# A helical minibinder against a Candida PCI domain protein

The target is a PCI domain-containing protein from Candida, possibly one domain of it: MSTHNIILDIINDSSSSKIDQLNQLQNVITQLSKTELLELNVSSINIESFKLIVNLLKIESIMTNYPKEPLIKTLIEQDSAINATGITFLSPSTTTTDEEQYINTFIKAKLNDLQSDYQYLFKELQYDNFIDLINKKMLILNNLNNNGINISSLKDKLNLKILQLYLISNYDFRNDNILNHLINEIHQQQQQQENKYINEIEILREVQSQPFVSYELFKTIIDHDFNNSYYQIINQLMKFDKLYRNIIENNIIKLTNYFTNIEIKTIHQLFELSPPPTSKTTSTTNNLPTIDIESMIFDMIIKNKFRNVTTIDQLNQTVSFNNDDNKNNNEDGIKYIGGLVNQAYMKI

The starting binder has 91 residues: GYKELLEKLKEAFASGDASFDDFKEFFKELREFLKEIIKNPYSDDYKERRDDFFEMPLLLLMIIRKSPLSPEEKKEFLIELQEILEEFAKN

This is the structural model for those sequences.
Amino acid sequence: MSTHNIILDIINDSSSSKIDQLNQLQNVITQLSKTELLELNVSSINIESFKLIVNLLKIESIMTNYPKEPLIKTLIEQDSAINATGITFLSPSTTTTDEEQYINTFIKAKLNDLQSDYQYLFKELQYDNFIDLINKKMLILNNLNNNGINISSLKDKLNLKILQLYLISNYDFRNDNILNHLINEIHQQQQQQENKYINEIEILREVQSQPFVSYELFKTIIDHDFNNSYYQIINQLMKFDKLYRNIIENNIIKLTNYFTNIEIKTIHQLFELSPPPTSKTTSTTNNLPTIDIESMIFDMIIKNKFRNVTTIDQLNQTVSFNNDDNKNNNEDGIKYIGGLVNQAYMKI
Amino acid sequence: GYKELLEKLKEAFASGDASFDDFKEFFKELREFLKEIIKNPYSDDYKERRDDFFEMPLLLLMIIRKSPLSPEEKKEFLIELQEILEEFAKN
Repeated sequence: MSTHNIILDIINDSSSSKIDQLNQLQNVITQLSKTELLELNVSSINIESFKLIVNLLKIESIMTNYPKEPLIKTLIEQDSAINATGITFLSPSTTTTDEEQYINTFIKAKLNDLQSDYQYLFKELQYDNFIDLINKKMLILNNLNNNGINISSLKDKLNLKILQLYLISNYDFRNDNILNHLINEIHQQQQQQENKYINEIEILREVQSQPFVSYELFKTIIDHDFNNSYYQIINQLMKFDKLYRNIIENNIIKLTNYFTNIEIKTIHQLFELSPPPTSKTTSTTNNLPTIDIESMIFDMIIKNKFRNVTTIDQLNQTVSFNNDDNKNNNEDGIKYIGGLVNQAYMKI
Repeated sequence: GYKELLEKLKEAFASGDASFDDFKEFFKELREFLKEIIKNPYSDDYKERRDDFFEMPLLLLMIIRKSPLSPEEKKEFLIELQEILEEFAKN
């Protein structure tokens, strides 16, 4: 039986309610193989509301189940509903039923989710600030209604997207208020199902509590079994591991609390990173990832990511964090290190 | 000298193999360095020596975490590190 005929039978079933048809479409489309999804042609669907939702479910399913598919960017960019602004699926009219209102709200939530991904990720590849995208996802999540429509999958995907966007953000992880707010919002949405995202929250807490996030903790983040592979899509769009690089940038910002001057060699040792290879080096004994710390710090200076005046001495291969404008940095640094020592003690 | 201690700490961090006796020596040398800083608060190089000292506690924390010491031994040295940080903060 062709997938196309099954979808048309659901759409044409006049004995089912529209909510039942929507839930059946979600079930069918989310179970399709990669080949079946890519071959799914929505142009033959005559009812515009169903045509829209089938296409959104198709794109969402490809993004969720096959995040390495190279056509994802093309599919999103070519979709006129996703790349348009100010679209409502169906404006309330004088004859709109409650069931139609619930369906329109759900479709709008899916559309707004993909539109925010298009605006902030696929249209512009060089976003370093994901706070606006996080806020848009939080707004969608807070407006979801459980009125007979199966919203659990969309709710889970939004929560995971928010957590992953926070982890890849270029913001200073020392701002506990943002992290605590995100955790509280997720707990409230779960209504006492705290263990559903406990692994993701524990990863975030480990990132915050460690003096530096090591490559081992980063591997734990990658190896975690998520229902949503959104992180992998972001890495493909960026063509590098955005999470790992952002973690290193945050580690570099933490150095301003510990040092006034430090050798780049020592930074590589502290972060357990391999320096860039010299031209004739072919060592295979090093299992640490290769990162050019000097180039990253230079880029961070240009992008104004440091609170302190930061300079590189290329001849001596050192970095200076100018703390003289802030004479309390050593006292704040001692308290910060003391907090890390206490955290280490409590974890044992 | 004091740069010798820093190099010892860097080597211990790279290896991850610091022993209990290594840590006793590290803390002994670190306390001696701190005592010298405290005794001479008006020397021309006071700020430089405080900055030099300030680089060592985080390295030492990381060496403790990577070490093969027992949890009980690690707690002992974490307490000692906290005491050194408190003494530094008083001055």

The site is largely hydrophobic. Binder helix 3 lies against target Pro211, Phe212, Tyr258, Phe259 and Leu270, near the acidic Glu272. Helix 4 follows a target helix bearing Ile334, Ile337, Val341 and Tyr345, and helix 1 reaches Thr266. All structures here are modeled, and every effect on binding is a prediction, not a measurement.

## Helix 4 and the neighboring contacts

Step 1 is Phe13Tyr/Leu85Phe. Binder Phe13 grazes target Gln269 and Leu270, while Leu85, in helix 4, rests on target Ile337. The variant is predicted to bind more loosely than the starting design. It has no reliable placement on the target, so its contacts cannot be read. A rigid ring may fit poorly where leucine sat, though the added hydroxyl at 13 could also matter.

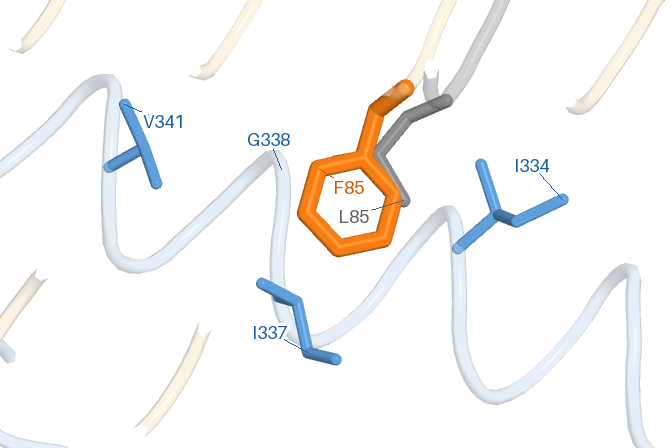
Leu85Phe beside target Ile334, Ile337 and Val341, with the old side chain gray, the new one orange and target residues blue. Throughout, dashed lines are the polar contacts of just the one model drawn; the description keeps to bonds found in a majority of the models.

Step 2, Lys75Arg/Leu81Trp, stays within helix 4. Binder Lys75 lies against target Tyr345 and Ile348, and Leu81 against Val341. Computed affinity seems lower than that of the best design so far, and the pose is uncertain. Arginine keeps the charge, whereas tryptophan adds considerable bulk, so crowding near Val341 is plausible but unproven.

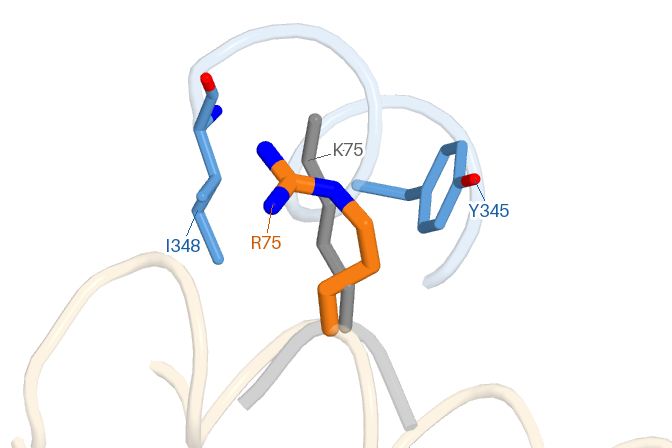
Lys75Arg, laid onto the earlier design's pose, with target Tyr345 and Ile348.

In step 3, Leu59Met/Lys74Glu, the original binder leucine touches target Leu270 and the lysine touches Ile348. The predicted verdict is a loss. No dependable complex emerges. Glutamate reverses the charge and offers less hydrocarbon to Ile348, while methionine trades a branched shape for a flexible one; either could be costly.

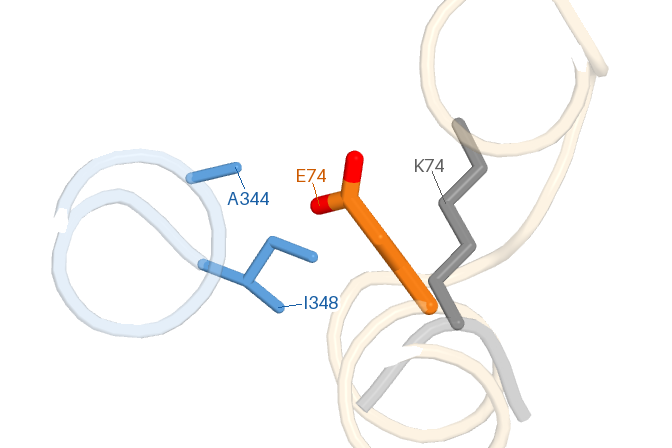
Lys74Glu, overlaid on the earlier pose, near target Ala344 and Ile348.

Step 4 is Glu55Lys/Leu85Arg. Binder Glu55, in helix 3, sits against target Phe259, and Leu85 covers Ile337. Modeled affinity turns out far lower. The binding geometry is unresolved, but both edits bring positive charge to hydrophobic partners, and the cost of stripping water from those charges may explain the drop.

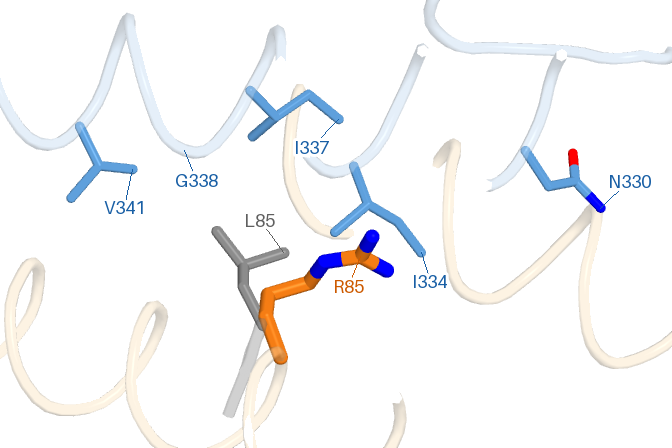
Leu85Arg, superimposed on the earlier pose, among target Ile334, Ile337 and Val341.

Step 5, Leu59Val/Leu85Tyr, alters the binder leucines that meet target Leu270 and Ile337, respectively. This variant is expected to bind much more loosely. Its position on the target is doubtful. Valine is shorter and less suited to a helix, and tyrosine may be too bulky and polar for the Ile337 surface.

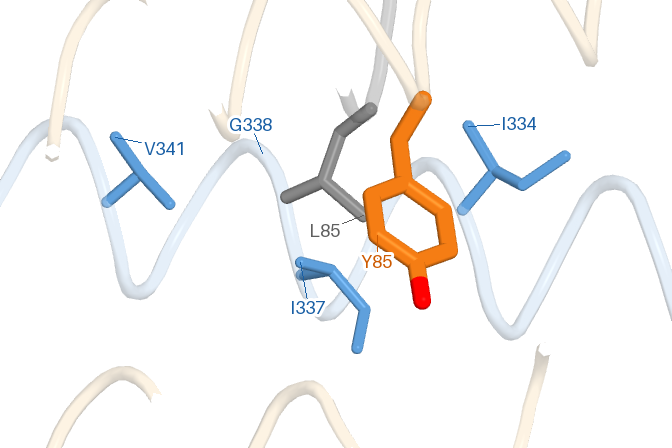
Leu85Tyr with target Ile334, Ile337, Gly338 and Val341.

## Helix 1 and the central hydrophobic surface

Step 6 is Lys10Phe/Gln82Phe. Binder Lys10 hydrogen-bonds to target Thr266, and Gln82 brushes Gly338, Val341 and Asn342. Predicted affinity appears lower than that of the best design so far. No trustworthy pose shows where the rings go. Phenylalanine cannot replace the lysine's side-chain hydrogen bonding, and these peripheral positions may offer little hydrophobic surface in return.

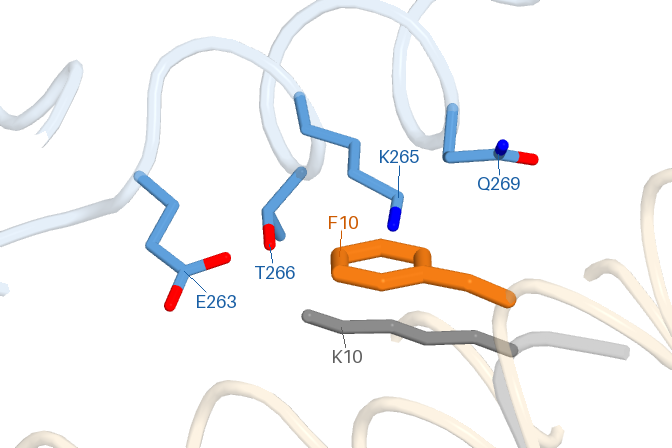
Lys10Phe near target Glu263, Lys265, Thr266 and Gln269.

Step 7, Phe13Ser/Leu58Lys, changes a binder ring in light contact with target Gln269 and Leu270, and a leucine nestled among Pro211, Phe212 and Tyr258. The computed result is a large loss. The complex is poorly defined. A charge in that nonpolar cluster is a likely liability, although shrinking Phe13 may also unsettle the binder.

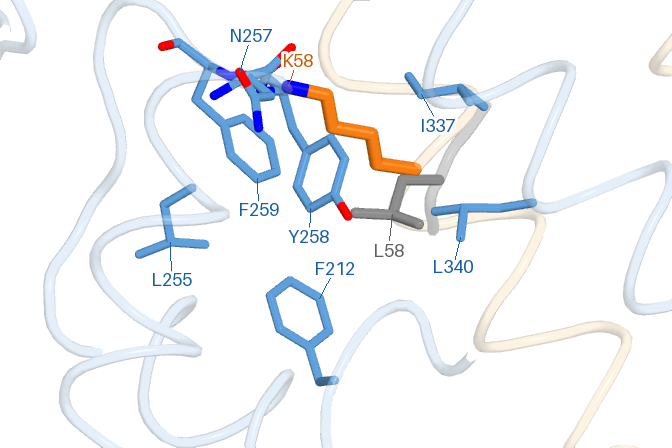
Leu58Lys, placed on the earlier pose, with target Phe212, Tyr258, Phe259 and Ile337.

Step 8 is Phe13Ala/Phe54Ala. Binder Phe13 skims target Gln269 and Leu270, while Phe54 lies on Asn330, Ile334 and Ile337. Predicted affinity comes out lower, with no firm docking arrangement. Removing the rings probably leaves space unfilled, especially at the more engaged position 54. The starting sequence remains the best design so far.

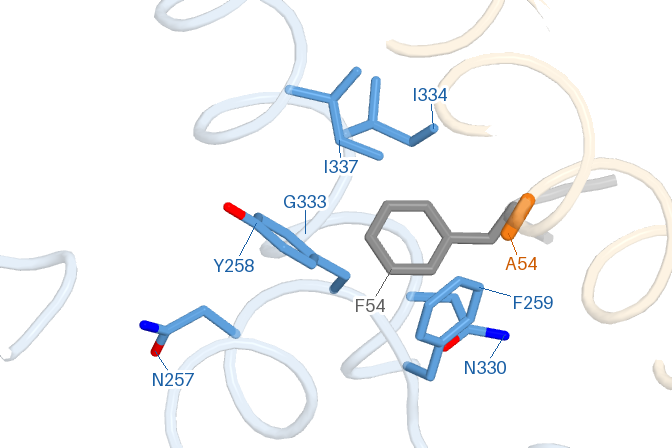
Phe54Ala opposite target Tyr258, Asn330, Ile334 and Ile337.

## Helix 3 and its polar borders

Step 9 is Glu55Leu/Met62Arg. Binder Glu55 contacts target Phe259, and Met62 contacts Pro211. The variant is predicted to bind much more tightly and becomes the best design so far, so both edits carry forward.

Leu55 keeps Phe259 and also reaches target Thr266 and Leu270, while Arg62 forms a salt bridge with Glu272. Binder Lys66 switches its own salt bridge from Glu272 to target Glu216. Binder Arg50 gains a hydrogen bond to the Tyr258 backbone, and binder Asp51 settles against Phe259. The likely reason is a better chemical match: hydrocarbon replaces charge on a nonpolar patch, and a cation meets the acidic rim. The contribution of each edit cannot be separated.

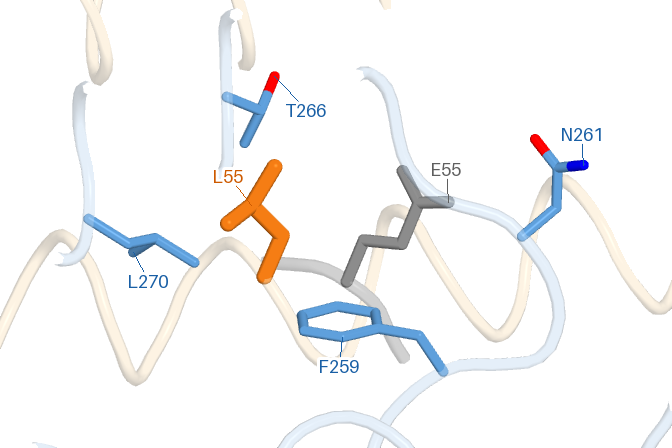
Glu55Leu with target Phe259, Thr266 and Leu270.

Step 10 is Lys10Tyr/Arg62Lys. Binder Lys10 now lies against target Gln269, with a backbone hydrogen bond, and Arg62 both leans on Glu272 and pairs with its charge. Modeled affinity is seemingly lower than that of the best design so far. Tyr10 still touches Gln269 but lacks the hydrogen bond. Lys62 retains the salt bridge without the packing, and Lys66 returns from Glu216 to Glu272. Arginine's broad guanidinium may serve this rim better, though the change at 10 could share the cost.

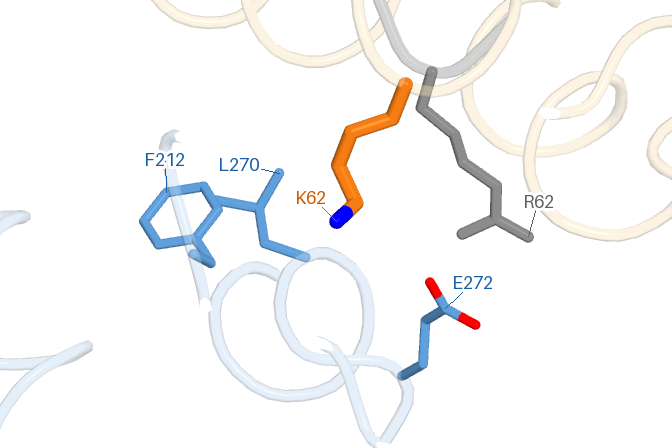
Arg62Lys near target Phe212, Leu270 and Glu272.

In step 11, Arg50His/Arg65Lys, binder Arg50 starts out against target Asn326 and Asn330, hydrogen-bonding to Asn330 and the Tyr258 backbone. Arg65 has no persistent partner. The prediction is a large loss. His50 holds Asn330 but loses Tyr258 and Asn326, and Lys65 only grazes target Glu206 and Gln210. Lys66 again leaves Glu216 for Glu272. Histidine is probably too short to span arginine's partners, and new contacts from binder Leu58 to Ile337 and from Arg62 to the Leu270 backbone apparently do not compensate.

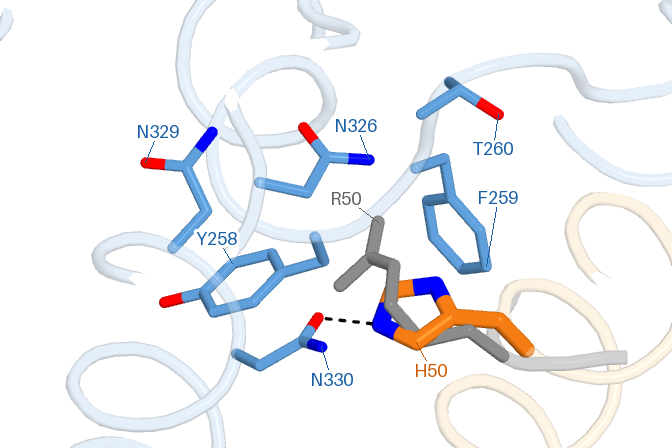
Arg50His among target Tyr258, Asn326 and Asn330.

## The Ile334 patch and the flanks

Step 12 is Phe54Leu/Ala89Ile. Binder Phe54 spans target Tyr258, Asn330, Gly333, Ile334 and Ile337, and Ala89 touches Ile334. Computed affinity turns out far lower. Leu54 keeps only the isoleucines, while Ile89 adds target Lys335. Binder Arg50 loses its hydrogen bonds to Tyr258 and Asn330, and Lys66 loses Glu216, although Arg62 and Arg65 find target backbone partners. As with alanine earlier, a smaller residue at 54 may underfill the site; the larger residue at 89 may also shift the binder.

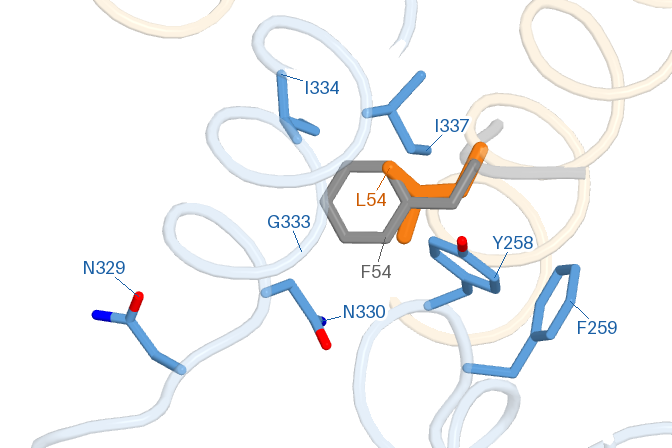
Phe54Leu with target Tyr258, Asn330, Gly333, Ile334 and Ile337.

Step 13, Lys10Arg/Leu85Tyr, replaces the binder residues that meet target Gln269 and Ile337, respectively. The variant is predicted to bind much more loosely, and no clear pose results. Phenylalanine, arginine and tyrosine at 85 have each accompanied a loss, suggesting limited room beside Ile337, but none is tested alone.

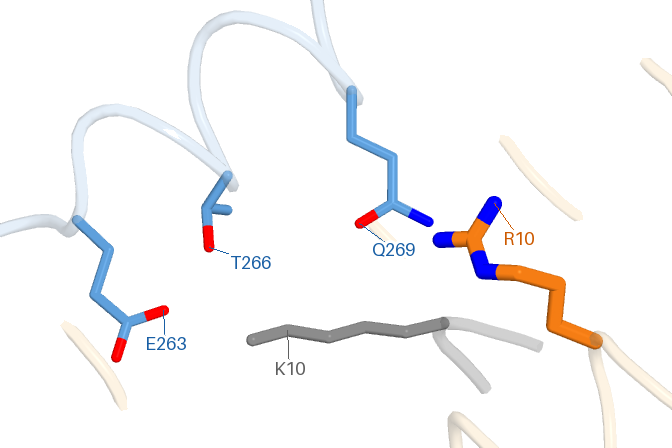
Lys10Arg, mapped onto the earlier pose, near target Glu263, Thr266 and Gln269.

Step 14 is Lys66Met/Lys74Val. Binder Lys66 forms a salt bridge with target Glu216, and Lys74 lies along Ile348. Expected affinity appears far below that of the best design so far. The placement is again unreliable. Methionine cannot make the salt bridge, and valine, like glutamate before it, may lack the reach of lysine's hydrocarbon stem.

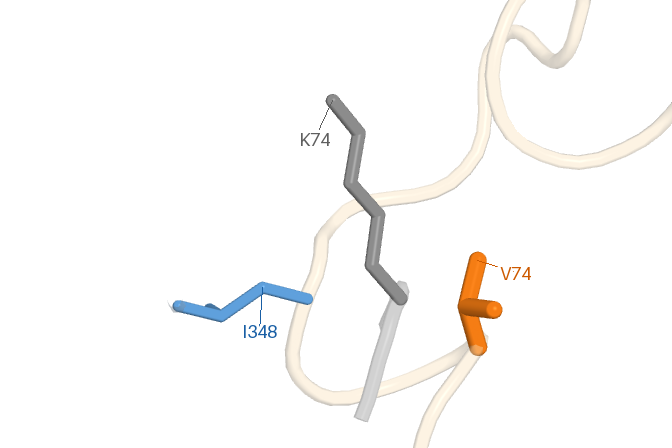
Lys74Val, set on the earlier pose, beside target Ile348.

Step 15 is Phe20Tyr/Phe88Tyr. Binder Phe20, in helix 2, makes no lasting target contact, while Phe88 touches Asn330 and Ile334. The predicted verdict is a gain, and both edits are kept. Tyr20 remains off the interface, and Tyr88 retains Ile334 but no longer packs against Asn330. These contacts do not explain the improvement.

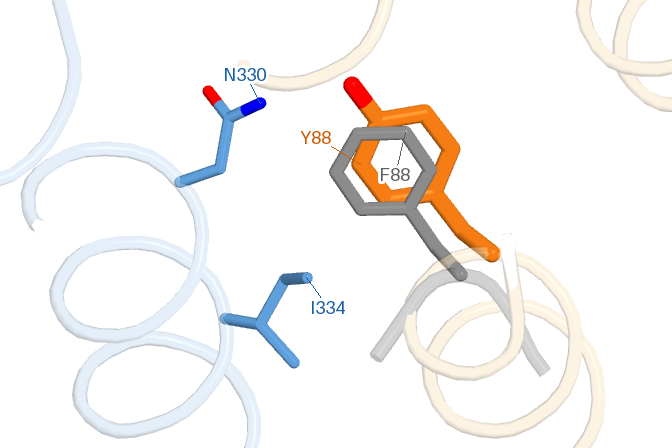
Phe88Tyr with target Asn330 and Ile334.

## The interface as a whole

The best design overall carries Phe20Tyr/Glu55Leu/Met62Arg/Phe88Tyr. It has a confidently modeled interface and is predicted to bind far better than the start.

Its sequence is: GYKELLEKLKEAFASGDASYDDFKEFFKELREFLKEIIKNPYSDDYKERRDDFFLMPLLLLRIIRKSPLSPEEKKEFLIELQEILEEYAKN

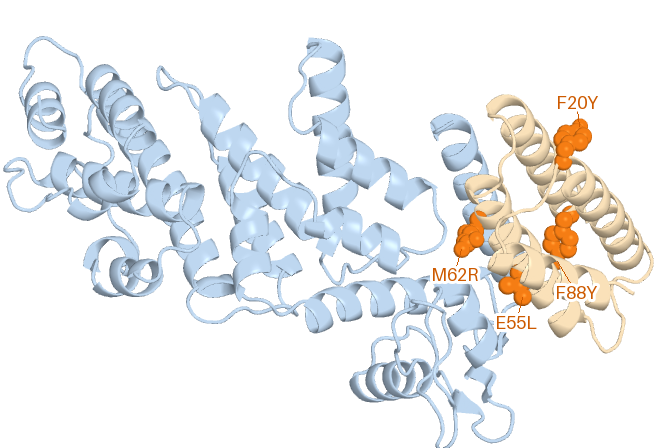
The final complex, with the target pale blue, the binder pale orange and side chains that differ from the start as orange spheres.

The predictions favor a hydrophobic center with a specifically paired rim, although every step couples edits, so single-position preferences are inferences. In binder helix 3, they favor an aromatic Phe54 across target Tyr258 and Ile337, Leu55 on Phe259 and Leu270, and Leu58 by Pro211 and Phe212. Binder Leu61, Leu78, Leu81 and Leu85 supply aliphatic cover from target Ile337 to Tyr345, with Tyr88 on Ile334 and the long stems of Lys74 and Lys75 at Ile348.

At the rim, the favored design pairs binder Arg62, Lys66 and Lys47 with target Glu272, Glu216 and Asp324, respectively. Binder Tyr46 and Arg50 hydrogen-bond to target Asn330, Asp51 to Thr260 and Asn261, and Lys10 to Gln269. The predictions argue against charge at binder positions 55, 58 and 85, large rings at 81 and 85, smaller residues at 50 and 54, and removal of the positive charges that face the target's glutamates.